# Nanobody variants against a chemotaxis protein

The starting design was a 123-residue nanobody (VHH) that sat against a mostly helical surface of its target, a chemotaxis protein, using its CDR3 loop and one face of its framework, with help from CDR1 and CDR2. The structures described here were modelled, and every effect on binding is a prediction drawn from them.

Target sequence: MTLPSDHARLLEAVADELAQVRQQLDGVETLVGDLTRHAPSQDRPRVLTEAQSLDMLIQRVEALSGVLRSLGAGVTPARAVAGVTLTDLAARLSLAEGEPTAAAANAGDLLLF

Starting nanobody: EVQLLESGGGEVQPGGSLRLSCAASGFTFSSSEMSWYRQAPGKQREWVSTIEPDGTIYYAESVKGRFTISRDNAKNTLYLQMSSLRAEDTAVYYCAKLEFRDGPGGSLLRIYWGQGTLVTVKP

The predicted pose of the binder on its target:
Amino acid sequence: MTLPSDHARLLEAVADELAQVRQQLDGVETLVGDLTRHAPSQDRPRVLTEAQSLDMLIQRVEALSGVLRSLGAGVTPARAVAGVTLTDLAARLSLAEGEPTAAAANAGDLLLF
Amino acid sequence: EVQLLESGGGEVQPGGSLRLSCAASGFTFSSSEMSWYRQAPGKQREWVSTIEPDGTIYYAESVKGRFTISRDNAKNTLYLQMSSLRAEDTAVYYCAKLEFRDGPGGSLLRIYWGQGTLVTVKP
Repeated sequence: MTLPSDHARLLEAVADELAQVRQQLDGVETLVGDLTRHAPSQDRPRVLTEAQSLDMLIQRVEALSGVLRSLGAGVTPARAVAGVTLTDLAARLSLAEGEPTAAAANAGDLLLF
Repeated sequence: EVQLLESGGGEVQPGGSLRLSCAASGFTFSSSEMSWYRQAPGKQREWVSTIEPDGTIYYAESVKGRFTISRDNAKNTLYLQMSSLRAEDTAVYYCAKLEFRDGPGGSLLRIYWGQGTLVTVKP
């Protein structure tokens, strides 16, 4: 099933906007990476907590941009979500309409069928 | 490709013990900084412990003295020995590999996550 070309263009445009948001995080990503790599022992617990929060944000933005781009390219919703490795995000996206959860549709593992 | 598979979760009584394992593949385990994180229902994912390649270990204050992180480089396996478990330790526990790469503006951190293993501490 193919999307109308204006719907596909909008999906790709939104994917591009998310990619721009991801790019705007480059400086913060580098700052947090440098801090995490070089933090003295007294600061490492706090830095590791914040570093994971930023990393999760970045991975979510990348995944959402990828899903929208795939949809814009005509990929089925089930296949677009199947590439999402963040388990809770994949589950939320799969609840949108009859999609298997990421736990049931493990990407790269065909032995489940 | 980086793969991390946690196991050892389950239900346990307060004061009990569990040992979590994380089987790692697709990267050089012995040279990697490895961590455990956890996420309680409705809460943000929280750092628990880290072991560096040289054996340096860090713990979150909330688990110091109760949890022990270790690694077996010959088996590519990370462990978390948990003891004196409390209700607040109930969470999905995630194995994590921290990767630092040089990028155009400095160091880039990417965290690779396992699928998680559920630990439930019940009264």

Residues are numbered sequentially along each chain, not by an antibody scheme. In CDR3, Phe100, Asp102, Ser107 and Leu108 met the target stretch from Glu29 to Arg37, while Arg110 and Ile111 met the stretch from Gln52 to Glu62. The binder's framework residues Tyr37, Arg45, Trp47 and Trp113 covered target Pro45, Leu48, Gln52 and Met56. Binder Glu33, Glu52 and Tyr58 gathered around target Arg44.

Each trial mutated the incumbent, meaning the best design so far, and was compared with it. All mutations were in the binder.

Trial 1. The R110Y variant was predicted to bind the target far worse than the starting design. Arg110 in CDR3 had formed salt bridges with target Asp55 and Glu62 and rested against Gln59. With tyrosine, the binder could not be placed reliably. A neutral ring cannot pair with those acids as arginine does, and that pairing probably outweighed any repulsion from the target's nearby Arg22.

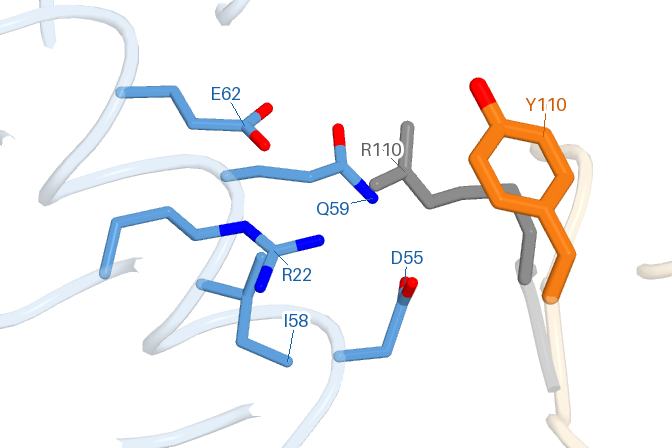
R110Y, with the old side chain in gray, the new one in orange, and target Arg22, Asp55, Ile58, Gln59 and Glu62 in blue. These views use one predicted model apiece and draw its polar contacts as dashes; some don't hold up in repeat predictions, and the text doesn't count them.

Trial 2. As a result of F100S+L109K, much of the predicted affinity was lost. In CDR3, Phe100 had lain against target Thr36 and Arg37, while Leu109 had grazed a patch including Gly33, Thr36 and Ala51. No dependable complex emerged. Making both hydrophobic side chains polar may have spoiled the loop's packing, but their effects could not be separated.

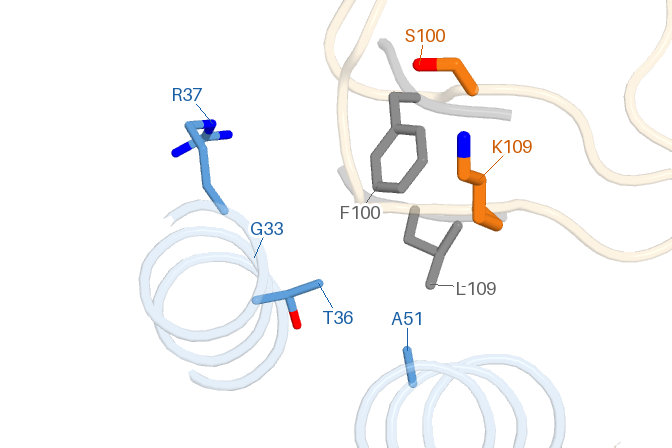
F100S+L109K beside target Gly33, Thr36, Arg37 and Ala51.

Trial 3. The computed effect of S107G+R110K on target engagement was a large reduction relative to the incumbent. Ser107 had hydrogen-bonded to target Asp34 and Arg37, and Arg110 had bridged Asp55 and Glu62. The variant had no well-defined position on the target. Glycine removes the hydroxyl and loosens the backbone, while lysine keeps the charge but lacks arginine's broad hydrogen-bonding head. Either could have been responsible.

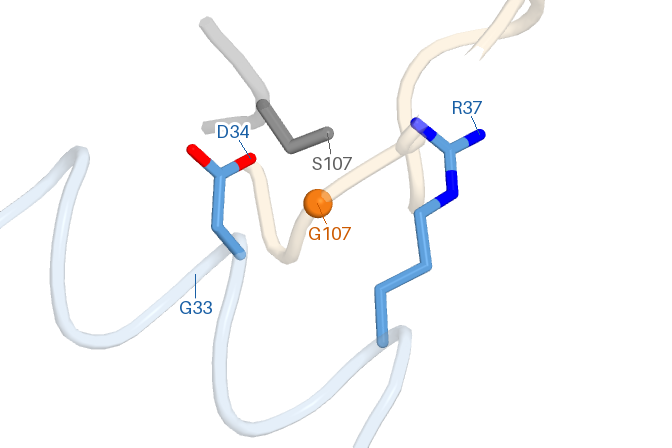
S107G, with the variant laid onto the earlier design's pose, near target Gly33, Asp34 and Arg37.

Trial 4. Our model estimated that G105L boosted binding. Gly105 in CDR3 had only brushed target Thr30, whereas leucine packed against it, plausibly giving the threonine's methyl group a nonpolar partner. Elsewhere, binder Val92 gained contact with target Leu110, and binder Leu109 with target Thr36. The G105L variant became the incumbent.

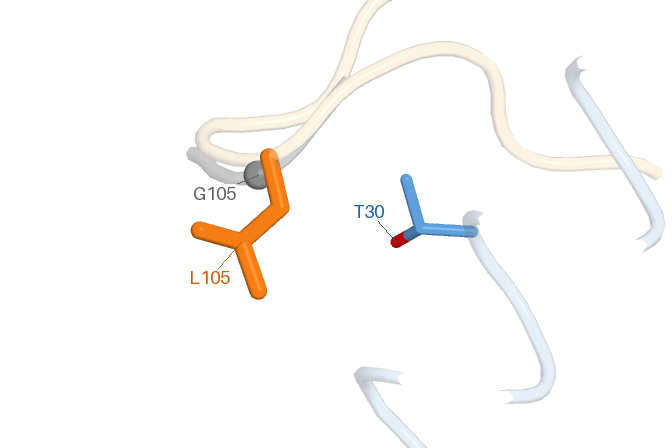
G105L next to target Thr30.

Trial 5. The predicted effect of T50Y+I111H was that binding got much weaker. Thr50 in CDR2 had touched target Leu48. Ile111 in CDR3 had fitted against target Gln52 and Asp55, its backbone hydrogen-bonding to Asp55 and Gln59. The variant yielded no trustworthy arrangement. Tyrosine may have crowded Leu48, or the polar histidine ring may have fitted poorly in isoleucine's place.

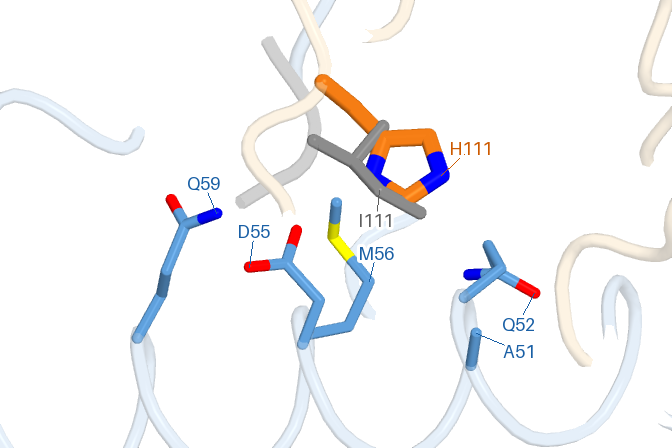
I111H among target Ala51, Gln52, Asp55, Met56 and Gln59.

Trial 6. When I111N was applied, the hold on the target was expected to weaken sharply. This mutation alone left the binder without a credible placement. Asparagine is close to isoleucine in size but polar, which suggested that nonpolar packing against target Gln52 and Asp55 helped position the backbone for its hydrogen bonds.

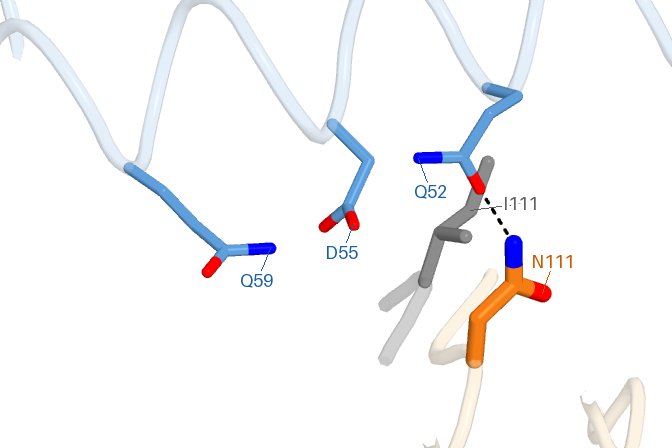
I111N with target Gln52, Asp55 and Gln59.

Trial 7. The S107L variant was predicted to bind worse. Leucine kept the backbone hydrogen bond to target Asp34 and lay against Gly33, Asp34 and Arg37, but could not make serine's side-chain bonds to Asp34 and Arg37. The salt bridge from binder Asp102 to target Arg37 also disappeared, as did the contact of binder Val92 with target Leu110. Added packing seemed a poor exchange for polar bonds on this charged patch.

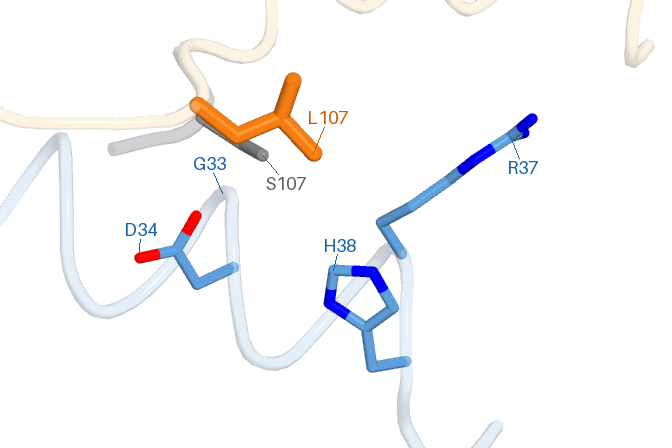
S107L facing target Gly33, Asp34, Arg37 and His38.

Trial 8. As a result of L108T, predicted affinity was gained. Leu108 in CDR3 had leaned on target Glu29, and threonine reached both Glu29 and Thr30. A small, partly polar side chain may have suited this polar surface better. The neighbors adjusted too: binder Ser107 gained a backbone-to-backbone hydrogen bond with target Asp34 while losing its side-chain bond and packing there, and binder Leu105 eased off Thr30. L108T was carried forward with G105L.

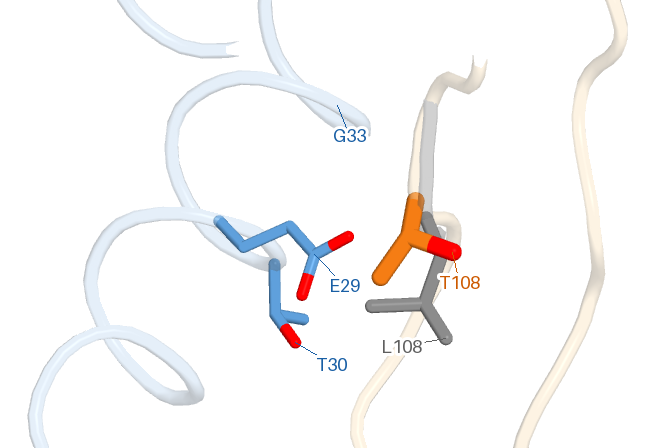
L108T alongside target Glu29, Thr30 and Gly33.

Trial 9. With S107F+L109Y, modelled target engagement was greatly reduced relative to the incumbent. Phe107 lay against target Asp34, Arg37 and His38, but the hydrogen bond to Arg37 and the backbone-to-backbone bond with Asp34 were gone. Where leucine had made only light contact, Tyr109 pressed on target Glu29, Val32, Gly33 and Ala51 and bonded to the Ala51 backbone. The binder shifted, losing contacts that included its Arg45 backbone bond to target Gln52 and its Arg110 packing on Gln59. The larger rings apparently gained local contacts at the expense of the overall fit.

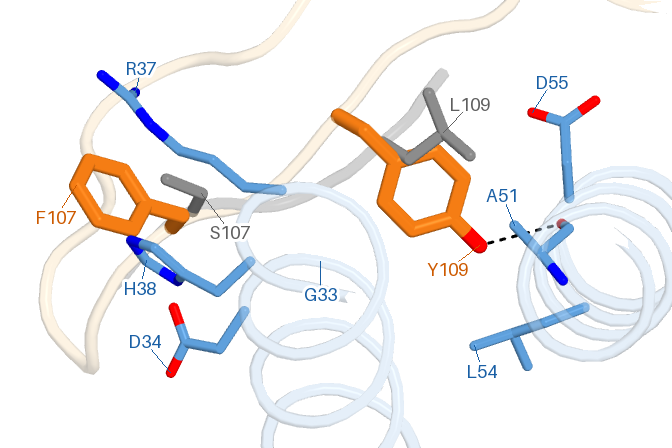
S107F+L109Y with target Gly33, Asp34, Arg37, His38, Ala51, Leu54 and Asp55.

Trial 10. Our model estimated that F100W+G106R diminished binding. Trp100 kept phenylalanine's contacts with target Thr36 and Arg37 and added Gly33. Arg106, also in CDR3, rested on target Thr30, which glycine had hardly reached. However, hydrogen bonds were lost from binder Ser107 to target Arg37 and from binder Tyr37 to the target Leu48 backbone. Extra bulk at either position may have disturbed them.

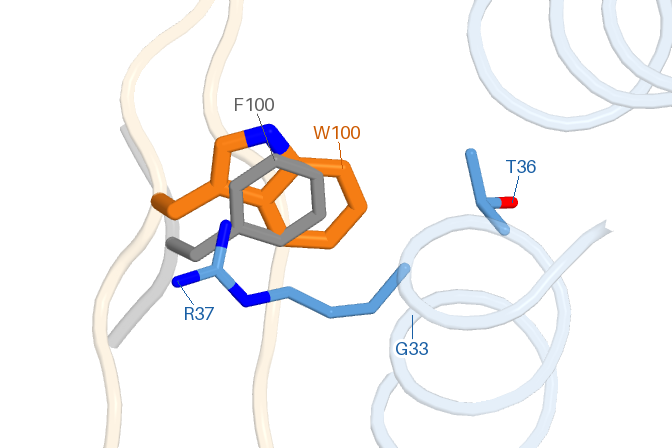
F100W near target Gly33, Thr36 and Arg37.

Trial 11. The predicted effect of E33M+Y58L was that binding got stronger. In CDR1, Glu33 gave up its salt bridge with target Arg44, and methionine only skimmed Arg44 and Leu48. In CDR2, Leu58 kept tyrosine's packing on Arg44 but not on target Ser41. These contacts did not explain the gain, though binder Glu52 may have been a sufficient acidic partner for Arg44. Both mutations entered the incumbent, and neither could be credited alone.

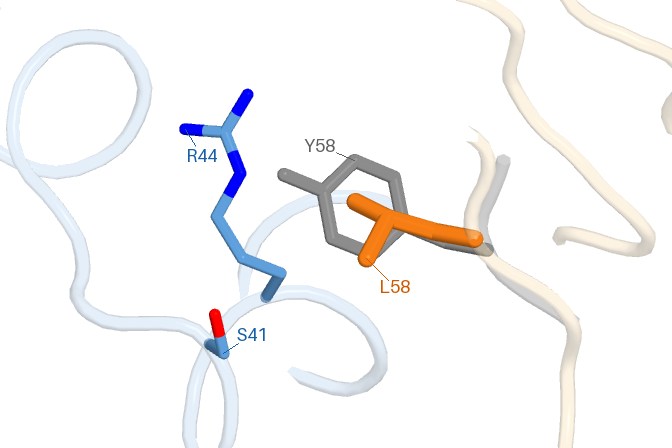
Y58L beside target Ser41 and Arg44.

Trial 12. When S107G+I111L was applied, binding was expected to weaken greatly. Ser107 had bonded to target Asp34 and Arg37, and Ile111 had sat against Gln52 and Asp55, but the variant found no convincing bound position. Leucine is as hydrophobic as isoleucine but branches farther from the backbone, so shape may have mattered. S107G had also been present in trial 3, however, and might have accounted for the loss by itself.

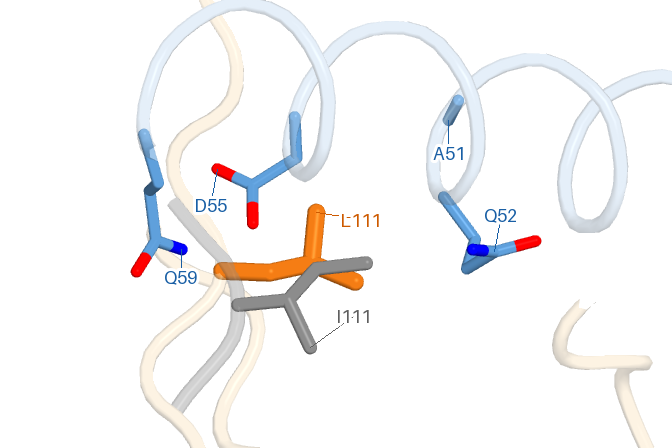
I111L among target Ala51, Gln52, Asp55 and Gln59.

Trial 13. The L109G variant was predicted to bind far worse. Leu109 had made only glancing contact with target Glu29, Gly33, Thr36, Ala51 and Asp55, yet without its side chain the complex could not be modelled with confidence. Leucine perhaps filled the space between these residues or steadied CDR3, where glycine would leave a gap and a more flexible loop.

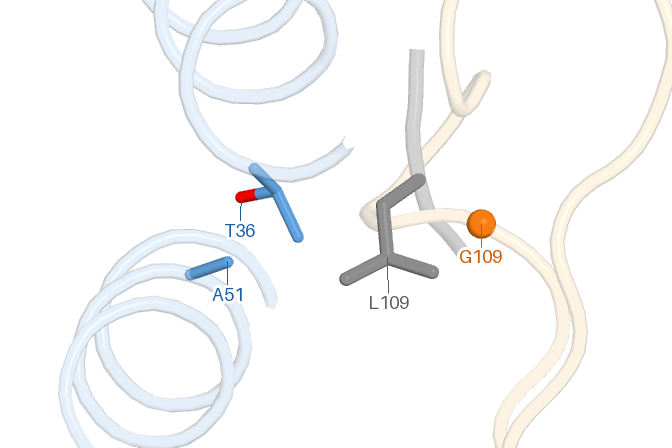
L109G with target Thr36 and Ala51.

Trial 14. As a result of E99V+I111V, computed affinity toward the target rose. Position 99 in CDR3 had no lasting target contact as either residue. Val111 preserved isoleucine's packing on target Gln52 and Asp55 and its backbone bonds to Asp55 and Gln59. Binder Ser107 regained its side-chain bond to target Asp34, and binder Leu109 settled onto target Ala51. Either the smaller β-branched residue or the removal of a charge may have helped the loop seat. Both mutations were kept.

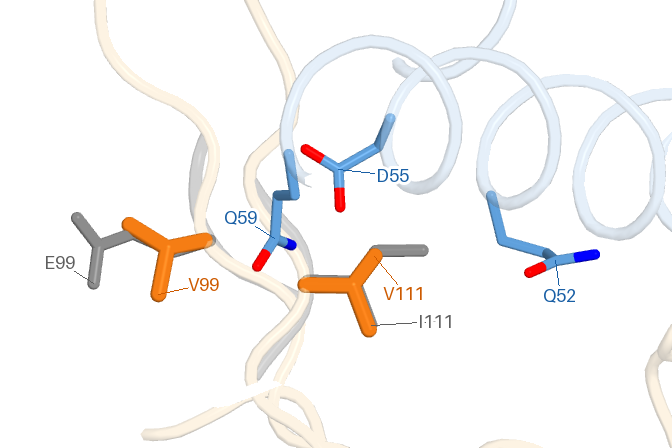
E99V+I111V, shown with target Gln52, Asp55 and Gln59.

Trial 15. The modelled effect of V111Y was reduced target engagement relative to the incumbent. Tyrosine retained valine's contacts, added packing on target Ala51 and hydrogen-bonded to the Gln52 backbone. Meanwhile binder Leu109 traded Ala51 for target Thr36, and binder Thr108 lost its contact with target Thr30. The ring seemed to find room only by unsettling its neighbors in the loop.

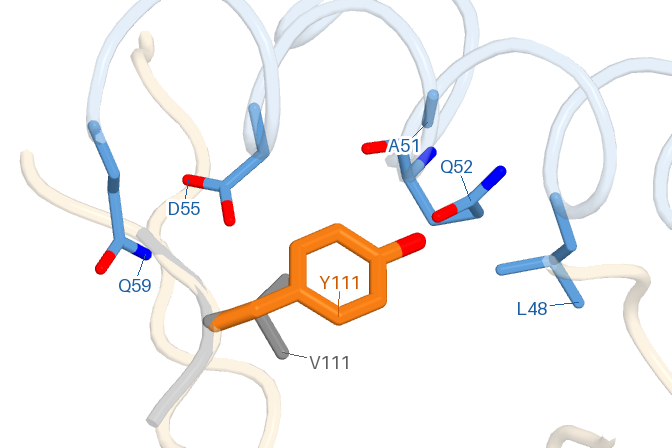
V111Y next to target Leu48, Ala51, Gln52, Asp55 and Gln59.

Trial 16. Our model estimated that M33Y diminished binding. Met33 had lightly touched target Arg44 and Leu48, whereas tyrosine made no consistent contact. New framework contacts appeared, with binder Gln44 against target Thr49 and binder Gln115 hydrogen-bonded to target Thr87. The contacts therefore offered no clear reason for the decline.

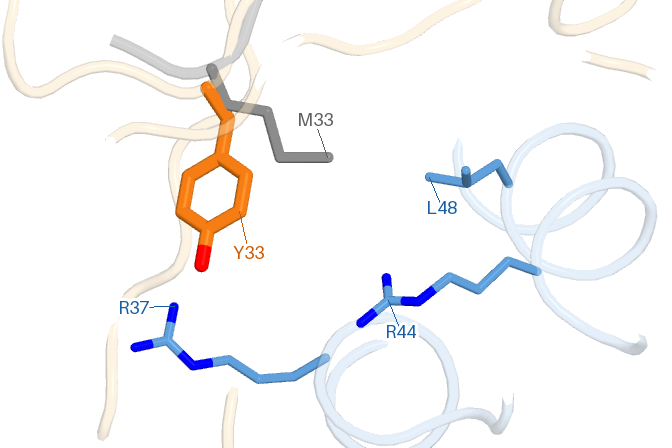
M33Y with target Arg37, Arg44 and Leu48.

Trial 17. The predicted effect of T108L was that binding got much weaker. The restored leucine touched target Glu29 and Thr30 just as threonine had, and binder Ser107 gained packing on target Asp34, so the contacts did not account for so large a drop. The direction agreed with trial 8, suggesting that threonine's polarity or its influence on loop shape mattered. Thr108 stayed.

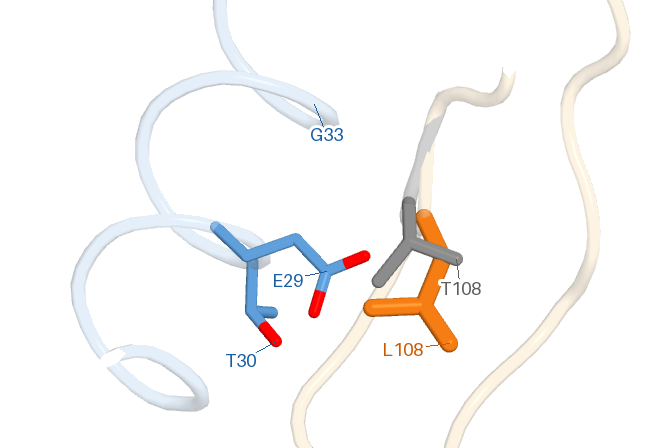
T108L alongside target Glu29, Thr30 and Gly33.

The best design overall was the incumbent from trial 14, carrying E33M+Y58L+E99V+G105L+L108T+I111V. It was predicted to bind far better than the starting design, and its interface was modelled with confidence.

Final nanobody: EVQLLESGGGEVQPGGSLRLSCAASGFTFSSSMMSWYRQAPGKQREWVSTIEPDGTILYAESVKGRFTISRDNAKNTLYLQMSSLRAEDTAVYYCAKLVFRDGPLGSTLRVYWGQGTLVTVKP

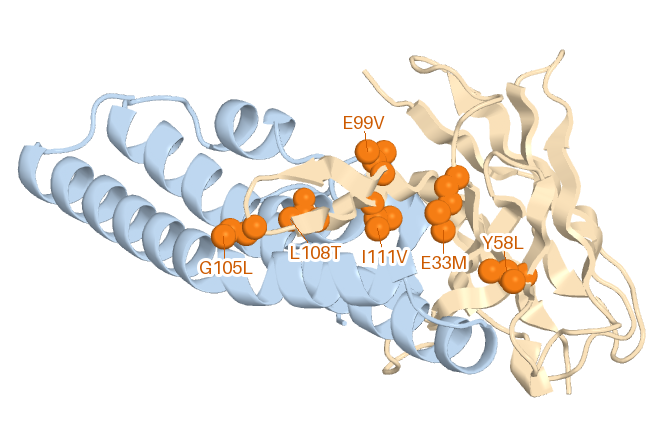
The whole final complex, with the target in pale blue, the binder in pale orange and the side chains that differ from the start as orange spheres.

Against this target, the predictions favored a closely fitted CDR3, especially from position 107 to 111. They preferred serine at 107, able to hydrogen-bond with target Asp34 and Arg37, and threonine over leucine at 108, against target Glu29 and Thr30. Leucine suited 109 despite its modest contacts, and arginine suited 110, between target Asp55 and Glu62. Position 111 did best with a compact, nonpolar, β-branched residue, valine or isoleucine, whose backbone bonded to target Asp55 and Gln59. Leucine at 105, beside target Thr30, helped on its own, whereas binder Met33, Leu58, Val99 and Val111 were favored only as members of pairs.

The best design also kept binder Phe100 and Asp102 on target Arg37, and binder Glu52 paired with target Arg44. Its framework residues Tyr37, Arg45, Trp47 and Trp113 remained around target Leu48 and Gln52, though none of these supporting positions was tested alone. The predictions disfavored losing the charge at 110, glycine at 109, a small polar residue at 111 and hydrophobic bulk at 107. Every variant that put a new aromatic ring into CDR3 fared worse, even when the ring added contacts, so a larger side chain is best judged by what it does to the rest of the interface.